# Small ribosomal subunit protein eS24: minibinder design notes

The target was small ribosomal subunit protein eS24 from Candidatus Bathyarchaeota.

Target sequence: MGEVKLLKEYENPLLERKEVEFEVTHVKASSPSRFEVKEKIAEKLGVDPKFVYIIKMETKTNTWKTFGIAHVYNSEERAKLLLPKHIILRNLPKEEKEKVEKEKA

Starting binder sequence: GDPEYEYMNEREFLIAVGTLLEIIREKGASSPELRRFYFLHLRINRRHLRRNRRDYSPEAVREVEAALAETERLARQ

In silico complex, binder last:
């Protein structure tokens, strides 16, 4: 995975989250996975990756760059309150998704 | 400059402005620090509404406008 750069960071005190704009440069590499990016963002911010949610990732046409938005919460409860379920599921590892499916059955 | 909260869905926007109104109702507006907080967030959320109005239902827009107006009324007491 190429270099991850945090372009902007905003605290949103009314929603109790940090909002991050980021860029991944991946010259001659495949596009980054959501998991790879969330782990790198968590590393740069000094937080547990489970609190980081990738909201949007988009590669610009004819570029080596992917741009995106992440939200960082203080608790998983706050994230589940605010985020749509499909965003939460896309940000879970495969094993956690399987647990959620079993608990619903 | 002021933060931009470009990536708020309708539910999040209603929660944010509702939380602002709840805070001023609970803590009042007598402290200069609290007043600065209220006016900052009034400015941020009005800018967000102005830029993103088309993304929200007319009902949500009316609710947001009402919450911001009441927050401002309380902040100016």
């Amino acid at each position: 995975m190429g270099e991850v750069k945090l372009l902007k960071e905003y605290e949103n005190p009314l929603l109790e989250r940090k909002e991050v704009e980021f860029e991944v440069t991946h010259v001659k590499a495949s596009s980054p996975s959501r998991f790879e990016v969330k782990e790198k963002i968590a590393e740069k911010l000094g937080v547990d990756p489970k609190f980081v949610y990738i909201i949007k990732m988009e590669t610009k046409t004819n570029t080596w760059k992917t741009f995106g938005i992440a939200h960082v919460y203080n608790s998983e409860e706050r994230a589940k309150l605010l985020l749509p379920k499909h965003i939460i599921l896309r940000n879970l590892p495969k094993e956690e998704k399987e647990k959620v499916e079993k608990e619903k059955a | 400059g002021d933060p931009e909260y470009e990536y708020m869905n309708e539910r999040e926007f209603l929660i944010a402005v509702g939380t602002l109104l709840e805070i001023i109702r609970e803590k009042g507006a007598s402290s200069p620090e609290l007043r600065r907080f209220y006016f900052l967030h009034l400015r941020i959320n009005r800018r967000h509404l102005r830029r993103n109005r088309r993304d929200y239902s007319p009902e949500a827009v009316r609710e947001v406008e009402a919450a911001l107006a009441e927050t401002e009324r309380l902040a100016r007491q």

Every structure and every binding outcome below was computed, not measured, so each effect on binding is a prediction.

## Glu6→Tyr with Glu33→Arg

Glu6 sat in the binder's N-terminal loop and Glu33 in its second helix. Neither held a steady contact with the target. The double mutant ranked better than the starting design, and both edits were carried forward. Tyr6 now hydrogen-bonded through its side chain to the backbone of the target's Glu11 and packed against Asn12 and Glu19. Arg33 still touched nothing steadily. The new tyrosine contacts probably helped, but the two edits were never separated.

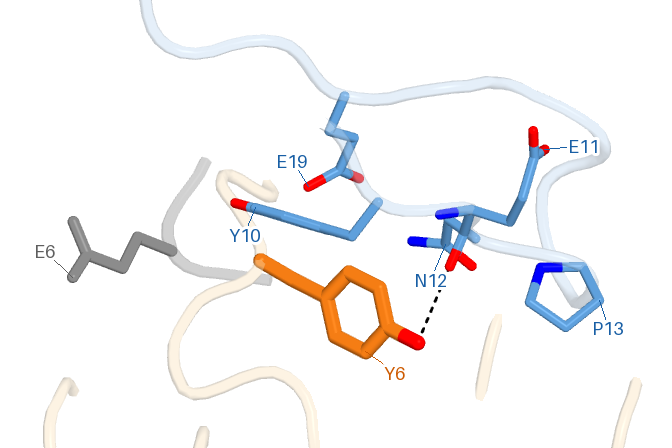
Close-up of Glu6→Tyr, with the old side chain in gray, the new one in orange and the target's Tyr10, Glu11, Asn12, Pro13 and Glu19 in blue. Here and below, any dashes link polar atoms that lie close in one sampled model; the discussion ignores those that don't recur across predictions.

## Glu12→Lys

Glu12, in the binder's first helix, formed a salt bridge with the target's Arg17. The mutant ranked far worse, so the running best kept Glu12. The model found no reliable placement for the lysine version. The likely reason is charge: lysine would set a positive group near the positive Arg17, where an acid had been paired with it.

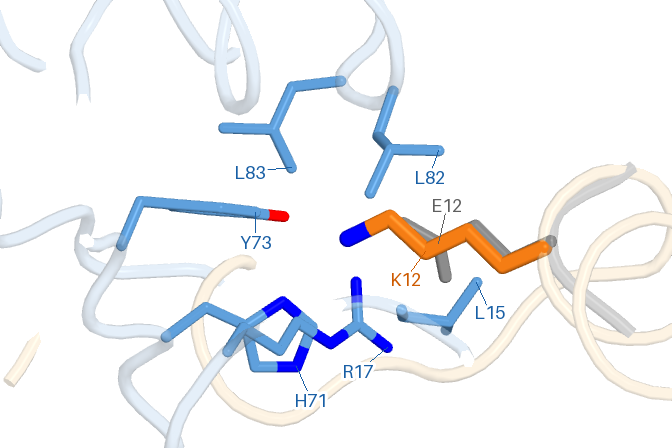
Glu12→Lys laid onto the earlier design's pose, near the target's Leu15, Arg17, His71, Tyr73, Leu82 and Leu83.

## Pro3→Ala

Pro3 lay near the start of the N-terminal loop and had no steady contact with the target. The alanine mutant was inferior by the score, and proline was retained. Ala3 made only a marginal contact with the target's Glu21. The contacts do not explain the drop.

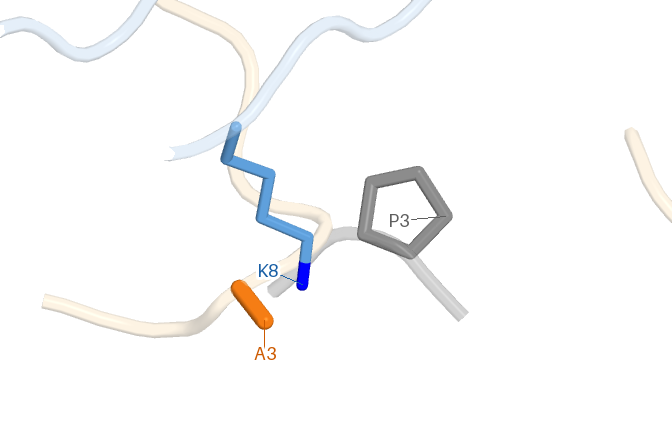
Pro3→Ala with the old binder laid onto the new pose, and the target's Lys8 drawn.

## Glu4→Lys

Glu4, in the same loop, had only a glancing contact with the target's Lys8. Predicted affinity decreased with the edit, and Glu4 stayed. Lys4 grazed the target's Tyr10 without settling against it, and elsewhere the binder's Phe37 lost its packing on the target's Leu14. A positive charge close to the basic Lys8 may have been unwelcome.

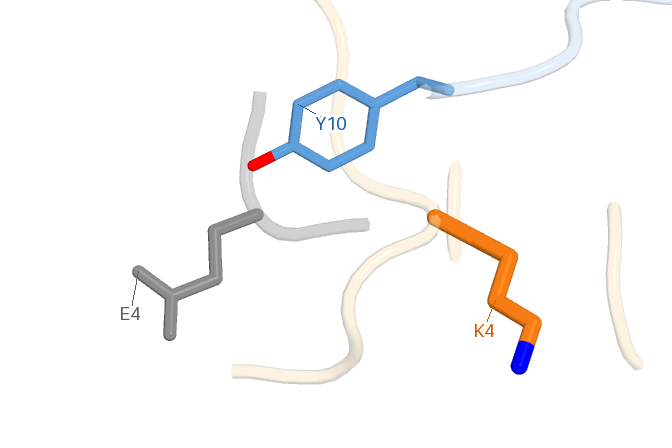
Glu4→Lys with the old binder laid onto the new pose, and the target's Tyr10 drawn.

## Tyr6→Trp with Glu12→Tyr

In the running best, Tyr6 hydrogen-bonded to the backbone of the target's Glu11 and packed on Asn12 and Glu19, while Glu12 held its salt bridge with Arg17. The double mutant ranked far worse and was dropped. No dependable pose emerged, so there were no new contacts to read. Losing the acid opposite Arg17 is a plausible cause, but this pair alone could not show how much the tryptophan contributed.

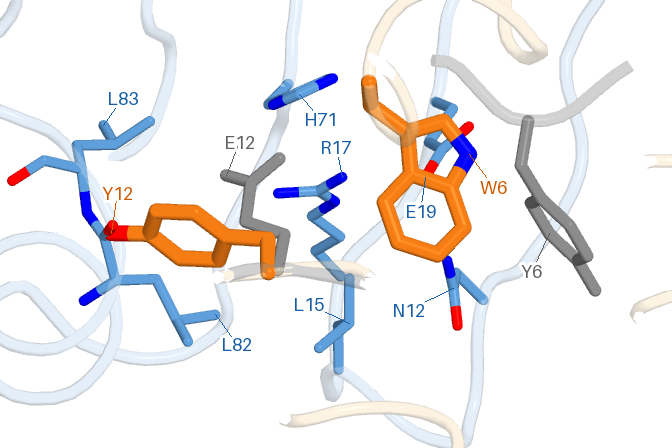
Tyr6→Trp and Glu12→Tyr laid onto the earlier design's pose, near the target's Asn12, Leu15, Arg17, Glu19, His71, Leu82 and Leu83.

## Phe37→Met

Phe37, in the binder's second helix, packed on the target's Pro13 and Leu14, two loop residues. By the score the methionine mutant was far inferior, and Phe37 remained. The model no longer placed the binder with confidence. Methionine is also greasy, so the loss may reflect the missing aromatic ring, which offers a broad, flat surface to proline and leucine.

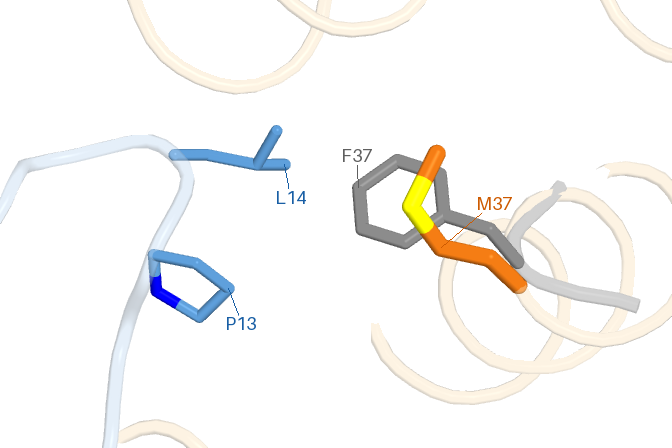
Close-up of Phe37→Met beside the target's Pro13 and Leu14.

## Glu4→Val

Here position 4 was edited again, starting from the same Glu4 with its slight contact to the target's Lys8. This mutant ranked better and became the running best. Val4 packed on the target's Tyr10, and the whole pose shifted. The binder's Tyr5 gained a side-chain hydrogen bond to the backbone of Glu11 and packing on Asn12 and Glu19. In exchange, Tyr6 lost its packing on Glu19, Tyr7 its backbone hydrogen bond to Arg17, and Met8 its contact with Leu15. A greasy side chain probably suited the aromatic face of Tyr10 better than a charged one.

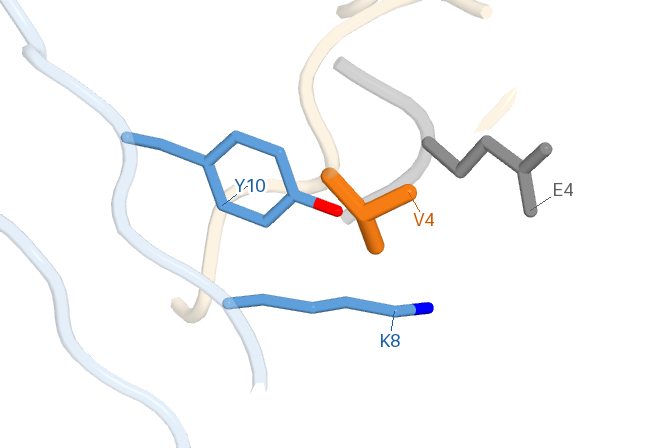
Close-up of Glu4→Val near the target's Lys8 and Tyr10.

## Ala16→Val

Ala16, in the first helix, packed on the target's Leu14 and Leu15. The valine mutant ranked far worse, leaving Ala16 in place. The model gave no trustworthy pose. Valine is greasy, as this leucine-lined spot might seem to want, and only modestly larger than alanine, so the contacts leave the size of the loss unexplained.

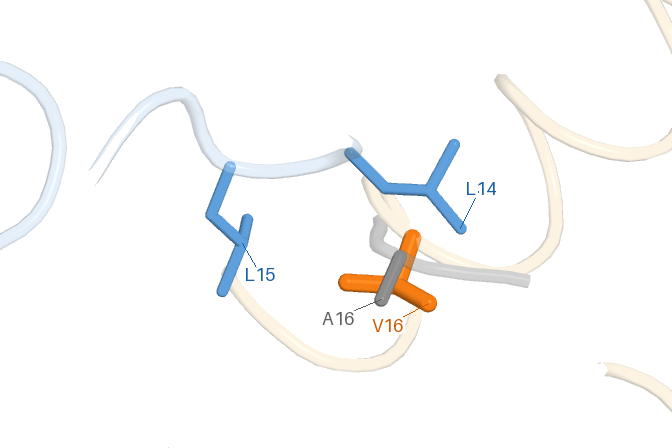
Close-up of Ala16→Val beside the target's Leu14 and Leu15.

## Met8→Val

After the shift in pose, Met8 at the end of the N-terminal loop packed on the target's Ile55, Leu83 and Pro84. Predicted affinity increased by a large margin with valine, and the edit was carried forward. Val8 kept Ile55 and Pro84, and exchanged Leu83 for Ile87. The shorter, stiffer side chain may have fitted this greasy pocket more neatly than flexible methionine, since the number of neighbors did not grow.

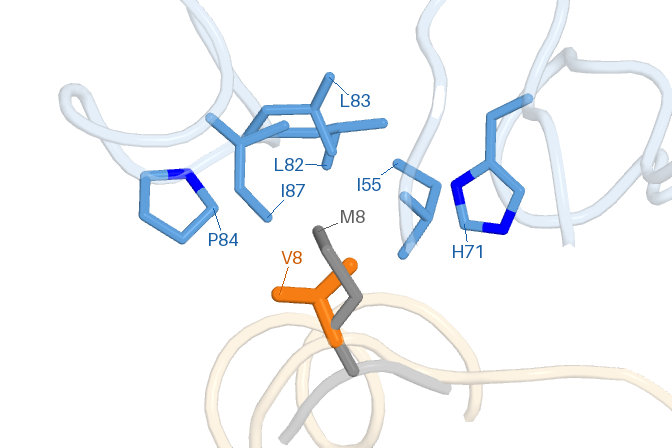
Close-up of Met8→Val near the target's Ile55, His71, Leu82, Leu83, Pro84 and Ile87.

## Tyr5→Ile

Tyr5 packed on the target's Tyr10, Glu11, Asn12 and Glu19, and its side chain hydrogen-bonded to the backbone of Glu11. The isoleucine mutant ranked worse, and the running best kept its tyrosine. Ile5 touched only Tyr10. Val4 lost its packing on Tyr10 and Tyr6 its backbone hydrogen bond to Glu19, although Val8 picked up Leu83 and His41 a hydrogen bond to Tyr10. Isoleucine has no polar group to replace the tyrosine's hydrogen bond, which likely cost more than the new contacts returned.

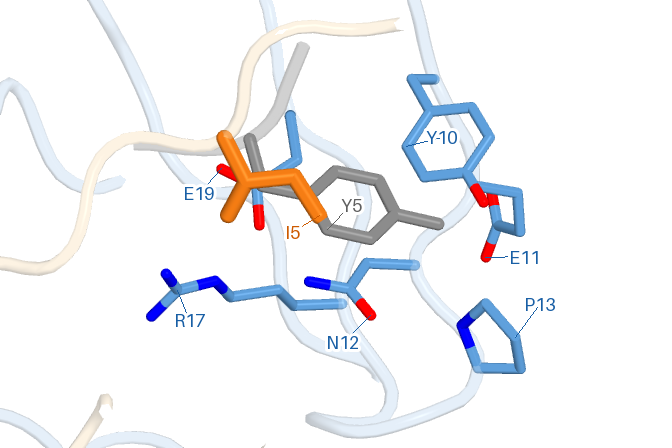
Close-up of Tyr5→Ile near the target's Tyr10, Glu11, Asn12, Pro13, Arg17 and Glu19.

## Ala16→Glu

Ala16 still packed on the target's Leu14 and Leu15. With glutamate there, the mutant scored level with the running best, which was left unchanged. Glu16 kept both leucine contacts and added a hydrogen bond to Asn12. That polar contact may have offset the cost of placing a charge beside leucines. Since glutamate is larger than valine, size alone cannot account for the valine result.

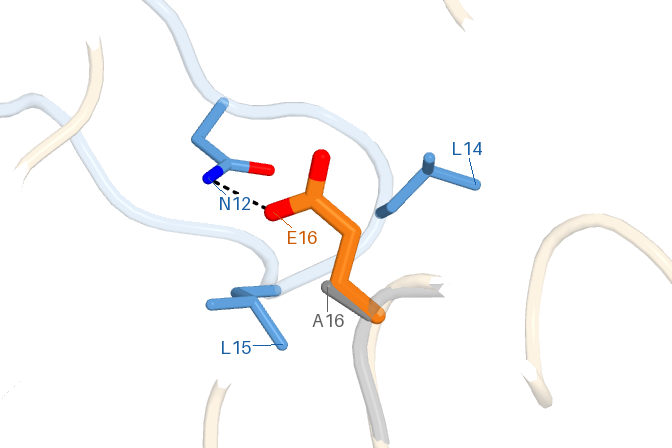
Close-up of Ala16→Glu near the target's Asn12, Leu14 and Leu15.

## Val4→Phe with Ala16→Tyr

Val4 packed on the target's Tyr10, and Ala16 on Leu14 and Leu15. This double mutant ranked far worse, and neither edit was kept. The model could not place it reliably. Both edits added a bulky aromatic ring, which may have been too much for the space available, but the result does not say which one did the harm.

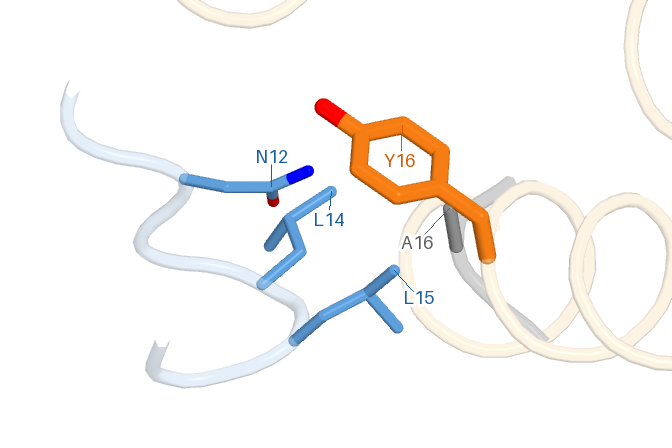
Close-up of Ala16→Tyr near the target's Asn12, Leu14 and Leu15.

## Pro3→Met with Asn9→Tyr

Pro3 now packed on the target's Tyr10, while Asn9, just before the first helix, only brushed Pro84. Predicted affinity decreased sharply, and both original residues stayed. Tyr9 did pack on Pro84, but Met3 held nothing steady. Val4 lost Tyr10, and Tyr5 lost both its hydrogen bond to the backbone of Glu11 and its packing there. One firmer contact apparently did not repay those losses, whichever edit caused them.

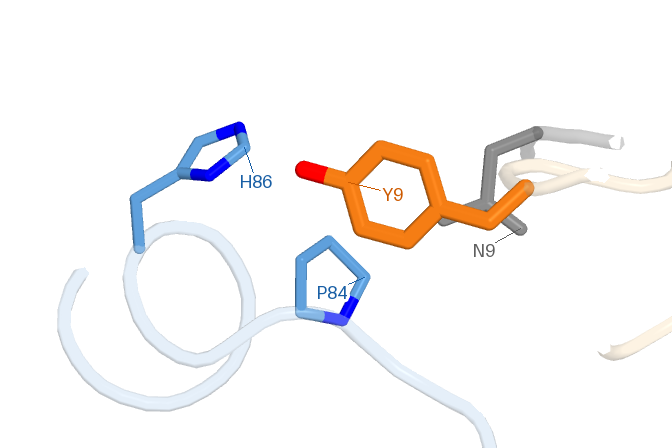
Close-up of Asn9→Tyr near the target's Pro84 and His86.

## Val4→Met with Glu12→Ile

Val4 packed on the target's Tyr10. Glu12 packed on Leu15 and held the salt bridge with Arg17. The double mutant was far inferior by the score, and the running best stood. No credible pose was returned. Isoleucine cannot pair with Arg17, a likely contributor, though the share due to Met4 is unknown.

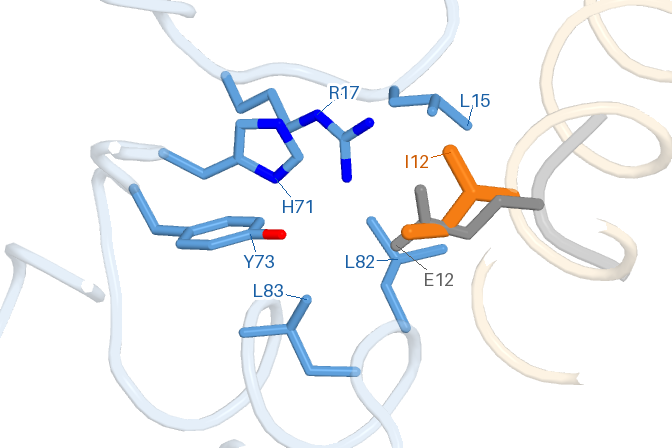
Glu12→Ile laid onto the earlier design's pose, near the target's Leu15, Arg17, His71, Tyr73, Leu82 and Leu83.

## Glu12→Gln

Glu12 had the same salt bridge with the target's Arg17 and packing on Leu15. The glutamine mutant ranked about equal to the running best, so Glu12 was kept. Gln12 hydrogen-bonded to Arg17 and to the backbone of Leu82, while the binder's Arg11 lost its own hydrogen bond to that backbone. A neutral polar group of similar size could apparently stand in for the acid.

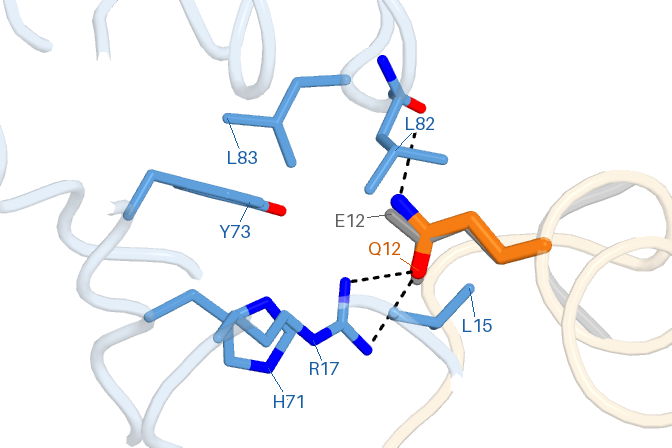
Close-up of Glu12→Gln near the target's Leu15, Arg17, His71, Tyr73, Leu82 and Leu83.

## Glu12→Tyr

This edit put tyrosine at position 12 on its own, replacing the same salt bridge to Arg17 and packing on Leu15. The mutant ranked far worse and was not adopted. Again the model offered no pose to rely on. Tyrosine is bulkier than glutamate and lacks its charge, so it was probably a poor substitute opposite Arg17.

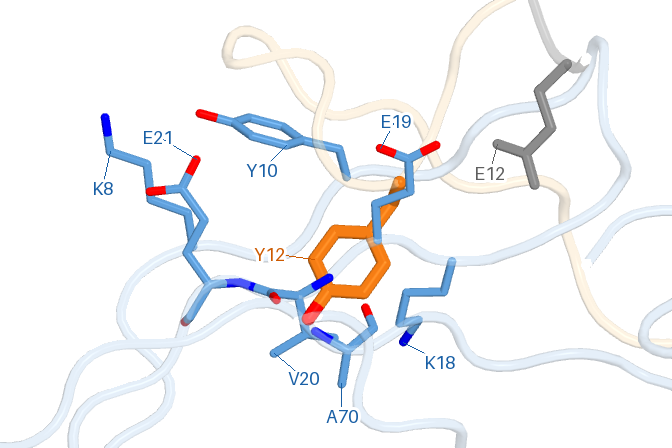
Glu12→Tyr laid onto the earlier design's pose, with the target's Lys8, Tyr10, Lys18, Glu19, Val20, Glu21 and Ala70 drawn.

## The overall best design

The best design was the one reached with Met8→Val, which also carried Glu6→Tyr, Glu33→Arg and Glu4→Val. It ranked far better than the starting design, and its predicted interface was confident.

Final binder sequence: GDPVYYYVNEREFLIAVGTLLEIIREKGASSPRLRRFYFLHLRINRRHLRRNRRDYSPEAVREVEAALAETERLARQ

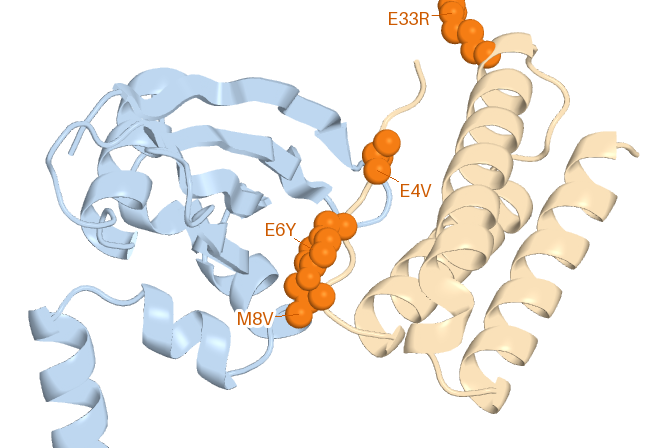
The whole final complex, with the target in pale blue, the binder in pale orange and the side chains that differ from the start as orange spheres.

## What this target wants from a binder

The predictions favor a binder whose N-terminal loop lies along the target's strands while its two helices cover the leucine-rich loop at Pro13 to Leu15.

In the loop, position 4 wants a modest greasy side chain against Tyr10: valine beat glutamate, and lysine did worse. Phenylalanine and methionine there failed only in company with other edits. Position 5 wants tyrosine, which both packs and hydrogen-bonds. Tyrosine at position 6 looks useful, but it arrived together with Arg33. Position 8 favors compact valine among Ile55, Pro84 and Ile87. Proline at position 3 is best left alone, though the reason is unclear.

In the first helix, position 12 needs a polar partner for Arg17. Glutamate and glutamine ranked alike, while lysine and tyrosine should be avoided; isoleucine was tried only in a losing pair. Position 16 accepts alanine or glutamate but not valine, a pattern that neither size nor greasiness explains alone. In the second helix, position 37 favors phenylalanine over methionine against Pro13 and Leu14.